The site on this DUF3828 domain-containing protein poses a mixed chemical problem. Its strands expose aromatic and aliphatic side chains right beside arginines and glutamates, so a binder has to cover greasy surface while living with charges of both signs. The candidate is a helical minibinder of 70 residues. Every structure and every judgment of binding here is a computer prediction, not a measurement.

Target sequence: MRIMAAYLGALLLATPATAQELMGEYFTSLRTEDMRNSSGQPLNDFCAIVQQDRANYHKFGLRHDTDQGDPFFTTPEMRARITGSCRIMPGSEYVVERVLSGKPNYIWVRVFGINGLPTELLISEGAG

Starting binder: SREEAERIAREILERAAAGALPSELDELFLAYLEASGAPDAFPEEQLPPAVRRNYRLFVRWYRRRKRRRQ

Predicted structure:
């Protein structure tokens, strides 16, 4: 009969190196179609509008001529990481006000992440 | 001015080495590019690799923005 001594040794939980990596970037227009969720309810959170743009692009095929794709937000699980992760470049704050007032605006999105998982989207006015 | 651009470049390098957030560097990158007009003069090799990649994208964005405003 084997005596299994369960040693609860202290597991040194090494946190992974937390340095963010630049995963990539894309340009897109935030327009009226992005300002409502898929149920047609108005969105009043800028980052939710950013997420809806990617759902419109990838899931619903609602694409404007200046919209770019991305490899990060092709699935609902990955798109869900957008909520709460948006930061606005200093000097681009006016974009948030315009979009929340219902006005379209072109943006530049840089996606940062850890181990291939998006953790931060840095939002700037679009160039063009 | 050249003097202003060099001061900003030094500040960028110091803050990048100290682990500054991307949003903190973006403002300095913009100020540098506005002051210098010569993005190729920045010593990007001295930036940490992740920051260097972001700088290269920032320069491309800045050039696109500048062309559209002309």
């Amino acid at each position: 009969m084997r005596i299994m001594a369960a040693y609860l040794g202290a597991l040194l939980l090494a946190t992974p190196a937390t340095a963010q990596e630049l995963m990539g970037e894309y340009f897109t227009s935030l327009r009226t179609e992005d300002m409502r969720n898929s149920s047609g309810q108005p969105l009043n959170d800028f980052c939710a509008i950013v997420q809806q743009d990617r759902a419109n692009y990838h899931k619903f095929g609602l694409r404007h001529d200046t919209d770019q794709g991305d490899p990060f937000f092709t699935t609902p699980e990955m798109r869900a990481r957008i909520t709460g992760s948006c930061r606005i470049m200093p000097g681009s704050e006016y974009v948030v006000e315009r979009v929340l007032s219902g006005k379209p605006n072109y943006i530049w999105v840089r996606v940062f992440g850890i181990n291939g998982l998006p953790t931060e989207l840095l939002i700037s006015e679009g160039a063009g | 001015s050249r003097e202003e651009a060099e001061r900003i470049a030094r500040e960028i390098l110091e803050r990048a080495a100290a682990g500054a957030l991307p949003s903190e560097l973006d403002e300095l990158f913009l100020a540098y590019l506005e002051a210098s007009g010569a993005p190729d003069a920045f010593p990007e090799e001295q930036l940490p690799p992740a920051v260097r990649r972001n700088y290269r994208l920032f320069v491309r964005w800045y050039r696109r923005r500048k062309r559209r405003r002309q």

In the starting model, the binder's third helix lies along the target's L22, E25, F27 and W108 and reaches its C-terminal tail. The second helix faces the target's R87, P90, R110 and F112. Each variant is built on the running best, initially this design, and changed positions always belong to the binder.

## Variant 1: positions 61, 64 and 65

Helix 3 takes three changes: W to V at position 61, R to I at position 64 and R to F at position 65. The tryptophan rests against target F27, M89, W108 and A127 and hydrogen-bonds to the E125 backbone. Binder R64 touches target F27 and A127, while R65 pairs with target E125.

Computed binding drops sharply, and the binder can no longer be placed reliably. Losing the broad indole ring is a plausible cause, but the three changes cannot be separated.

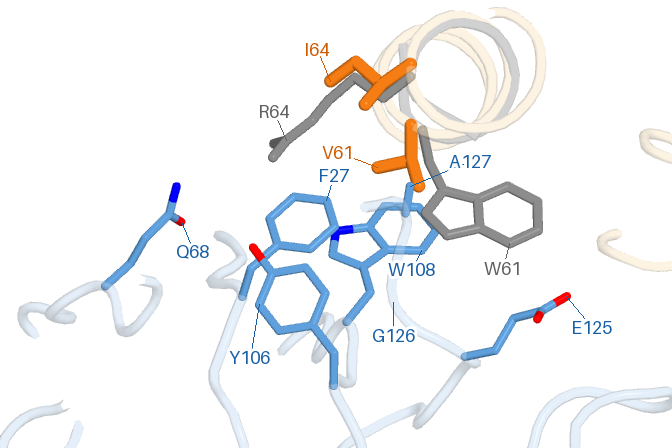
W to V at position 61 and R to I at position 64, laid onto the earlier pose, with old side chains gray, new ones orange and target residues, including F27, W108 and E125, blue. Dashes in these pictures mark polar contacts in a single prediction; the description keeps to bonds found in a majority of the models.

## Variant 2: position 57

The change is L to I at position 57, where helix 3 meets target L22, E25 and W108. The calculation favors it, and it becomes the running best. Isoleucine keeps those neighbors and adds target R110, while binder N54 gains target F112. Branching closer to the backbone probably fits this patch better.

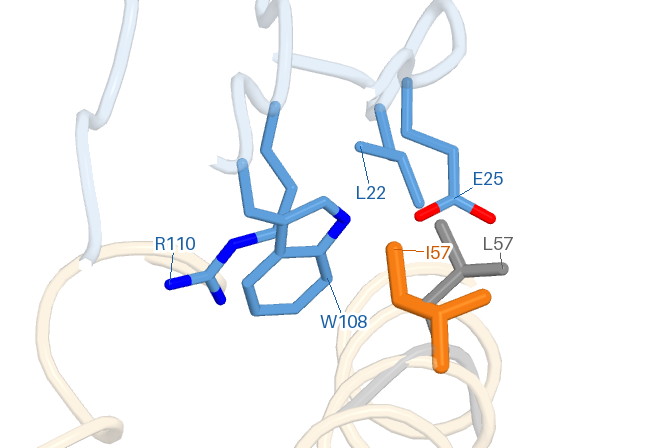
L to I at position 57, with target L22, E25, W108 and R110.

## Variant 3: positions 21, 24 and 50

This variant combines L to K at position 21 in a loop, E to Y at position 24 in helix 2 and A to K at position 50 in helix 3. The original residues only graze the target, around Q20, E21 and R87.

The predicted effect is strongly negative, and no dependable pose emerges. Such light contacts do not explain it, though the shift toward positive charge might contribute.

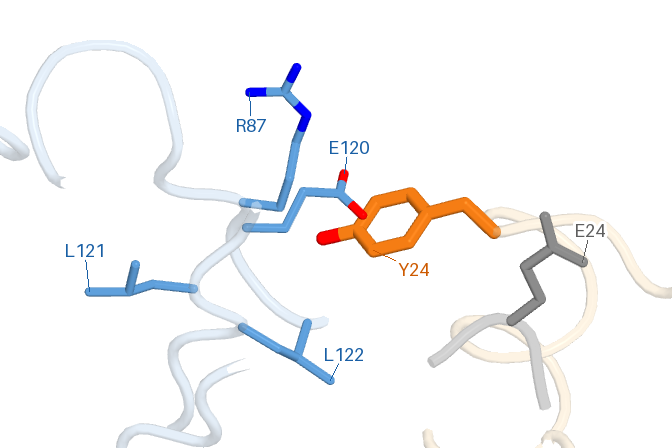
E to Y at position 24, with target R87, E120, L121 and L122.

## Variant 4: position 27

E to L at position 27 replaces a helix 2 glutamate that leans on target P90. It is predicted to destabilize the complex severely, leaving the binder's placement uncertain. Leucine ought to suit a proline neighbor, so the lost charge may matter more than packing.

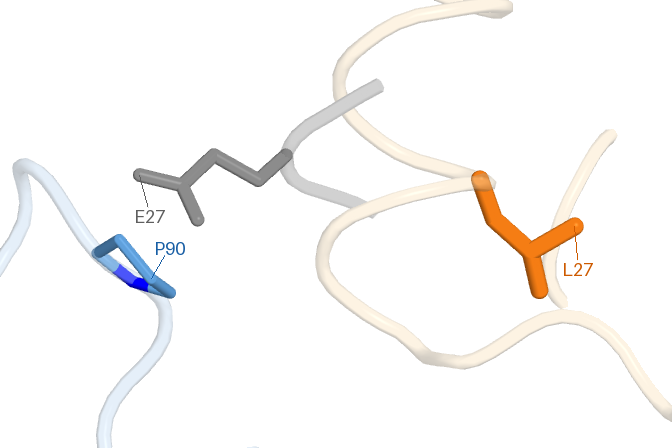
E to L at position 27, laid onto the earlier pose beside target P90.

## Variant 5: positions 60, 64 and 68

Along helix 3 come R to N at position 60, R to E at position 64 and R to H at position 68. These arginines respectively pair with target E25, touch A127 and hydrogen-bond to the G128 backbone.

The set is predicted to be harmless, with no real gain, and is not kept. N60 has no lasting partner, E64 skims target A127, and H68 lies against target A127 and G128. In this combination, at least, the salt bridge appears dispensable.

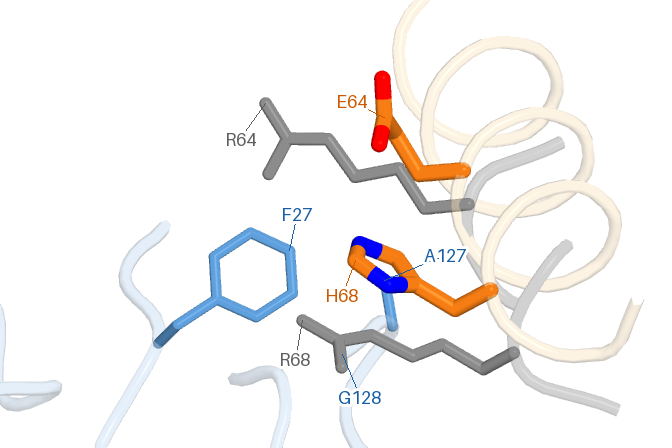
R to H at position 68 and R to E at position 64, with target F27, A127 and G128.

## Variant 6: position 26

D to N at position 26 alters a helix 2 aspartate that touches target M89 and forms a salt bridge with target R110. The calculation strongly disfavors it and gives no trustworthy pose. Asparagine is nearly the same shape, which points to the negative charge as the important feature.

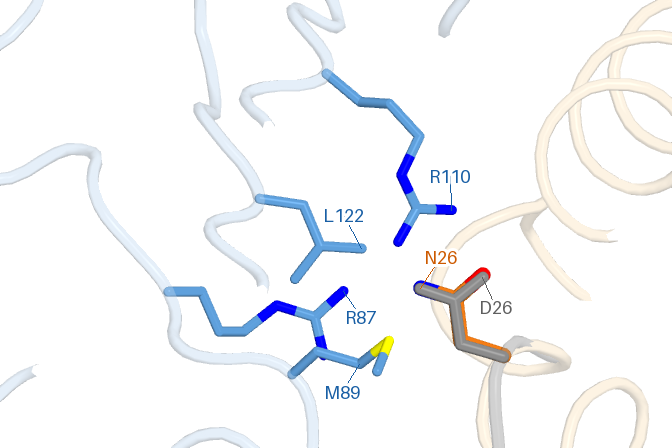
D to N at position 26, laid onto the earlier pose with target R87, M89, R110 and L122.

## Variant 7: position 54

N to Q at position 54 lengthens a helix 3 amide that hydrogen-bonds to target R110 and touches F112. Computed binding goes up, and Q54 joins I57 in the running best.

Glutamine keeps the F112 contact but loses the hydrogen bond. Target M89 gains binder S23 as a neighbor and loses F58 and W61. These contacts offer no clear explanation, although glutamine's greater preference for helices may help.

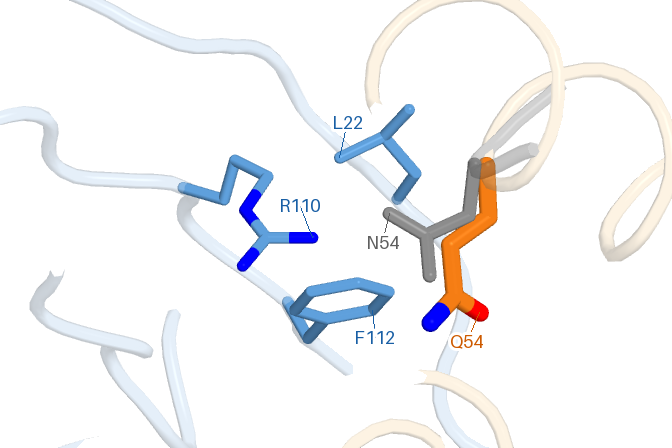
N to Q at position 54, with target L22, R110 and F112.

## Variant 8: position 27

E to D at position 27 shortens the acid resting on target P90. The predicted effect is negative, so glutamate stays. Aspartate only brushes the proline, and target M89 trades binder S23 and D26 for F58 and W61. In this background, the shorter side chain seems to lack reach.

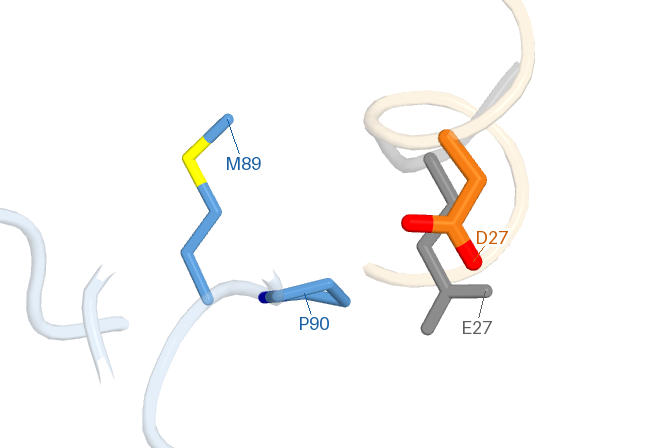
E to D at position 27, with target M89 and P90.

## Variant 9: positions 18, 22 and 66

Each helix takes a change: A to G at position 18, P to N at position 22 and K to L at position 66. Only the proline consistently touches the target, at Q20 and F112.

Computed binding falls steeply. N22 retains only F112, while G18 and L66 remain without partners. Packing around target M89 and W108 rearranges, and binder R69 loses its salt bridge to target E125. Glycine may loosen helix 1, but no single change can be blamed.

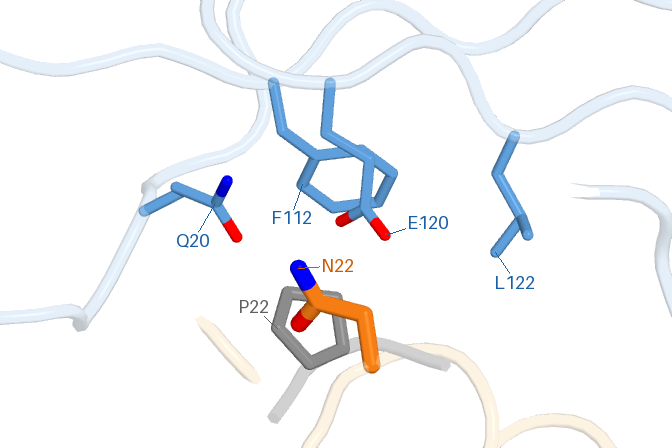
P to N at position 22, with target Q20, F112, E120 and L122.

## Variant 10: position 26

D to W at position 26 puts a large aromatic where aspartate meets target M89 and pairs with R110. This is predicted to be very harmful. The pose shifts, with tryptophan against target L22 and F112, binder P22 and Q54 displaced from F112, and helix 1 touching target L8 and L12. New greasy contacts apparently cannot replace the charge pair and the original fit.

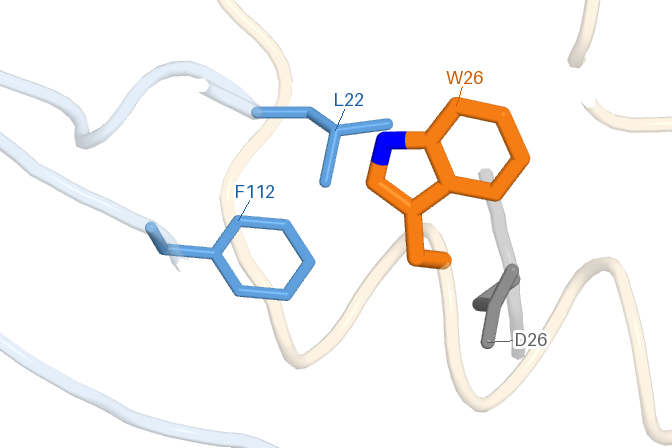
D to W at position 26, with the old binder laid onto the new pose near target L22 and F112.

## Variant 11: position 64

Next is R to H at position 64, which sits against target A127. Computed binding is essentially unchanged, and arginine stays. Histidine touches target A127 and G128, suggesting that this contact with the tail needs no particular chemistry.

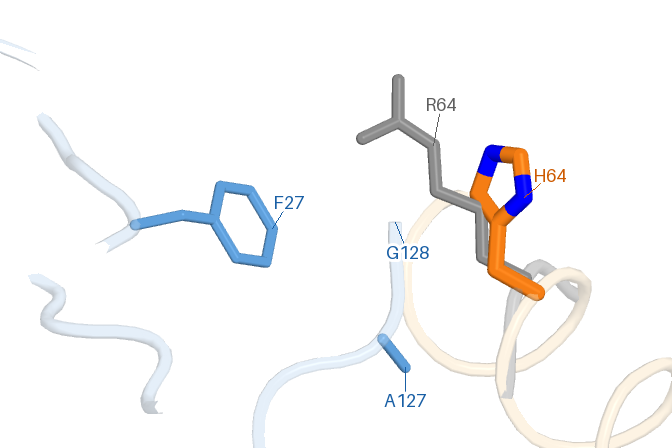
R to H at position 64, with target F27, A127 and G128.

## Variant 12: position 60

R to H at position 60 replaces the salt-bridge partner of target E25. The variant is heavily disfavored by the calculation. Histidine makes no persistent contact, yet asparagine also lost this bridge in variant 5 without a net cost. The accompanying changes there may have compensated, or histidine may be especially unsuitable; the contacts do not say which.

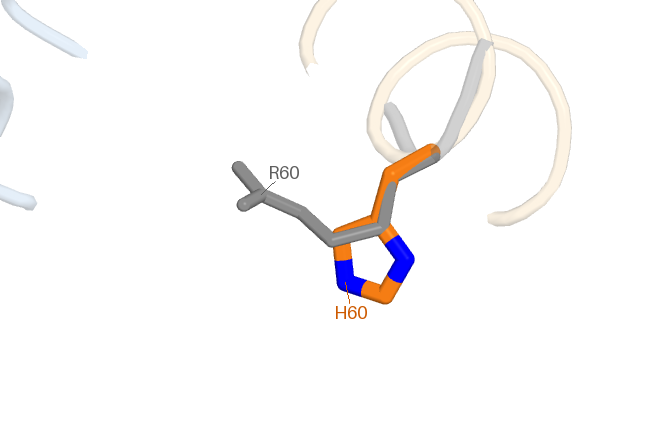
R to H at position 60, with the old binder laid onto the new pose and no target residue near enough to draw.

## Variant 13: positions 22, 27 and 31

Helix 2 receives P to N at position 22, E to D at position 27 and A to P at position 31. The old proline touches target Q20 and F112, the glutamate touches target P90, and the alanine has no regular partner.

Together they are predicted to stabilize the complex, and all three enter the running best. Binder N22 and S23 hydrogen-bond to target Q20, and binder L21 settles against it. D27 keeps target P90 and forms a salt bridge with R87, while some packing on target M89 and R110 is lost.

Both N22 and D27 appeared in disfavored variants earlier, so context matters. Proline at 31 may reshape the helix to position them, but it is never tested alone.

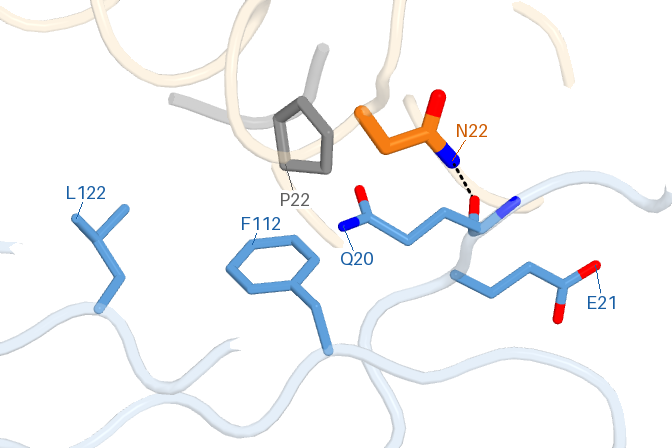
P to N at position 22, with target Q20, E21, F112 and L122.

## Variant 14: position 27

D to Q at position 27 substitutes a neutral amide for the acid engaging target R87 and P90. Computed binding goes far down. Glutamine holds neither partner, and binder S23 loses its backbone hydrogen bond to R87. As with leucine, the missing charge is the likely cause.

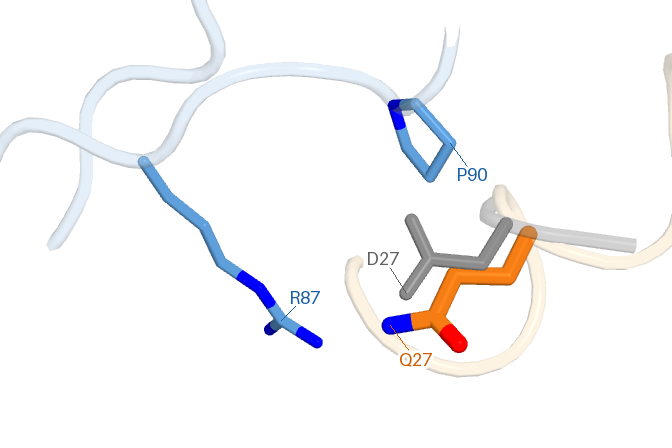
D to Q at position 27, with target R87 and P90.

## Variant 15: position 68

R to T at position 68 shortens a residue that now only grazes target G126. The predicted effect is neutral, and the running best stands. Threonine touches target G128, at what seems a permissive edge of the interface.

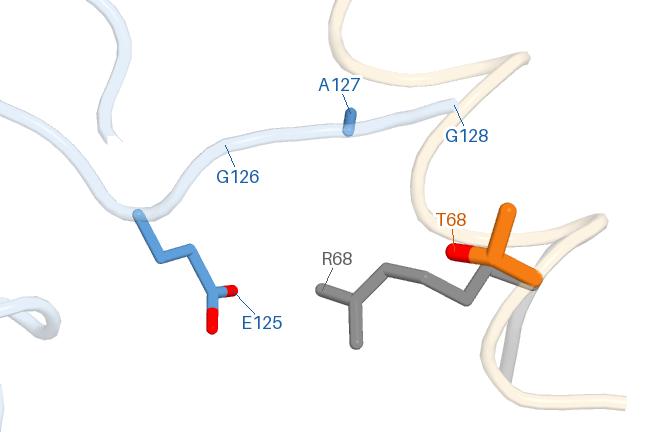
R to T at position 68, with target E125, G126, A127 and G128.

## Variant 16: position 26

D to N at position 26 returns in the altered helix 2, where aspartate pairs with target R110 and touches L122. Again it is predicted to destabilize the complex greatly. Asparagine keeps L122 and hydrogen-bonds to R110, but contacts elsewhere with target Q20 and E21 are lost. A neutral hydrogen bond appears a poor substitute for the salt bridge.

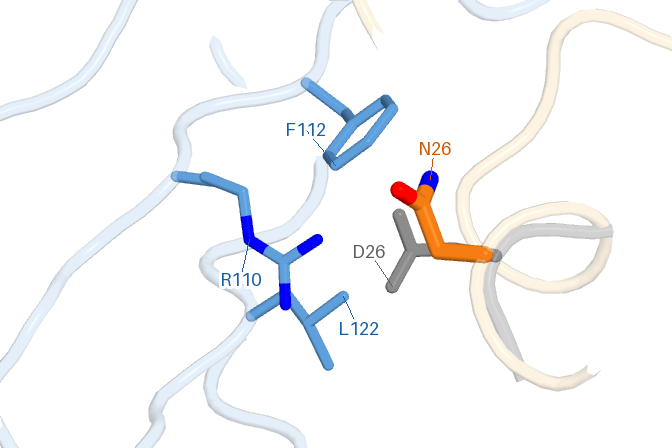
D to N at position 26, with target R110, F112 and L122.

## What the target wants

The overall best is variant 13, carrying N22, D27, P31, Q54 and I57. Its predicted binding is far better than that of the starting design, and its interface is modelled with confidence.

Final binder: SREEAERIAREILERAAAGALNSELDDLFLPYLEASGAPDAFPEEQLPPAVRRQYRIFVRWYRRRKRRRQ

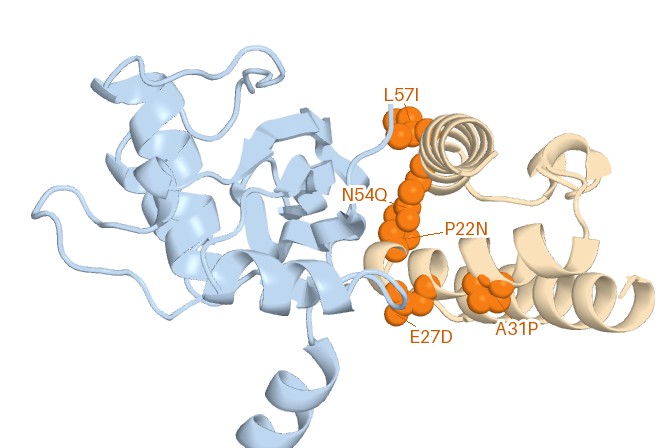
The whole final complex, with the target pale blue, the binder pale orange and side chains that differ from the start as orange spheres.

The predictions favor two acids on helix 2 facing the target's arginines: aspartate at 26 for R110, and an acid at 27 near R87 and P90. Aspartate at 27 is favored over glutamate only together with N22 and P31, a combination that also brings hydrogen bonds to target Q20.

On helix 3, they favor isoleucine at 57 against target L22 and W108, and glutamine at 54 against target F112. In the final model, binder F58 and W61 cover target M89 and W108, R60 pairs with target E25, and R65 and R69 pair with target E125. Positions 64 and 68 appear tolerant.

The calculations argue against neutralizing position 26 or 27, putting a bulky aromatic at 26 or histidine at 60, and replacing W61, R64 and R65 together with other hydrophobic residues. They also warn that residues with little target contact are not necessarily free to change.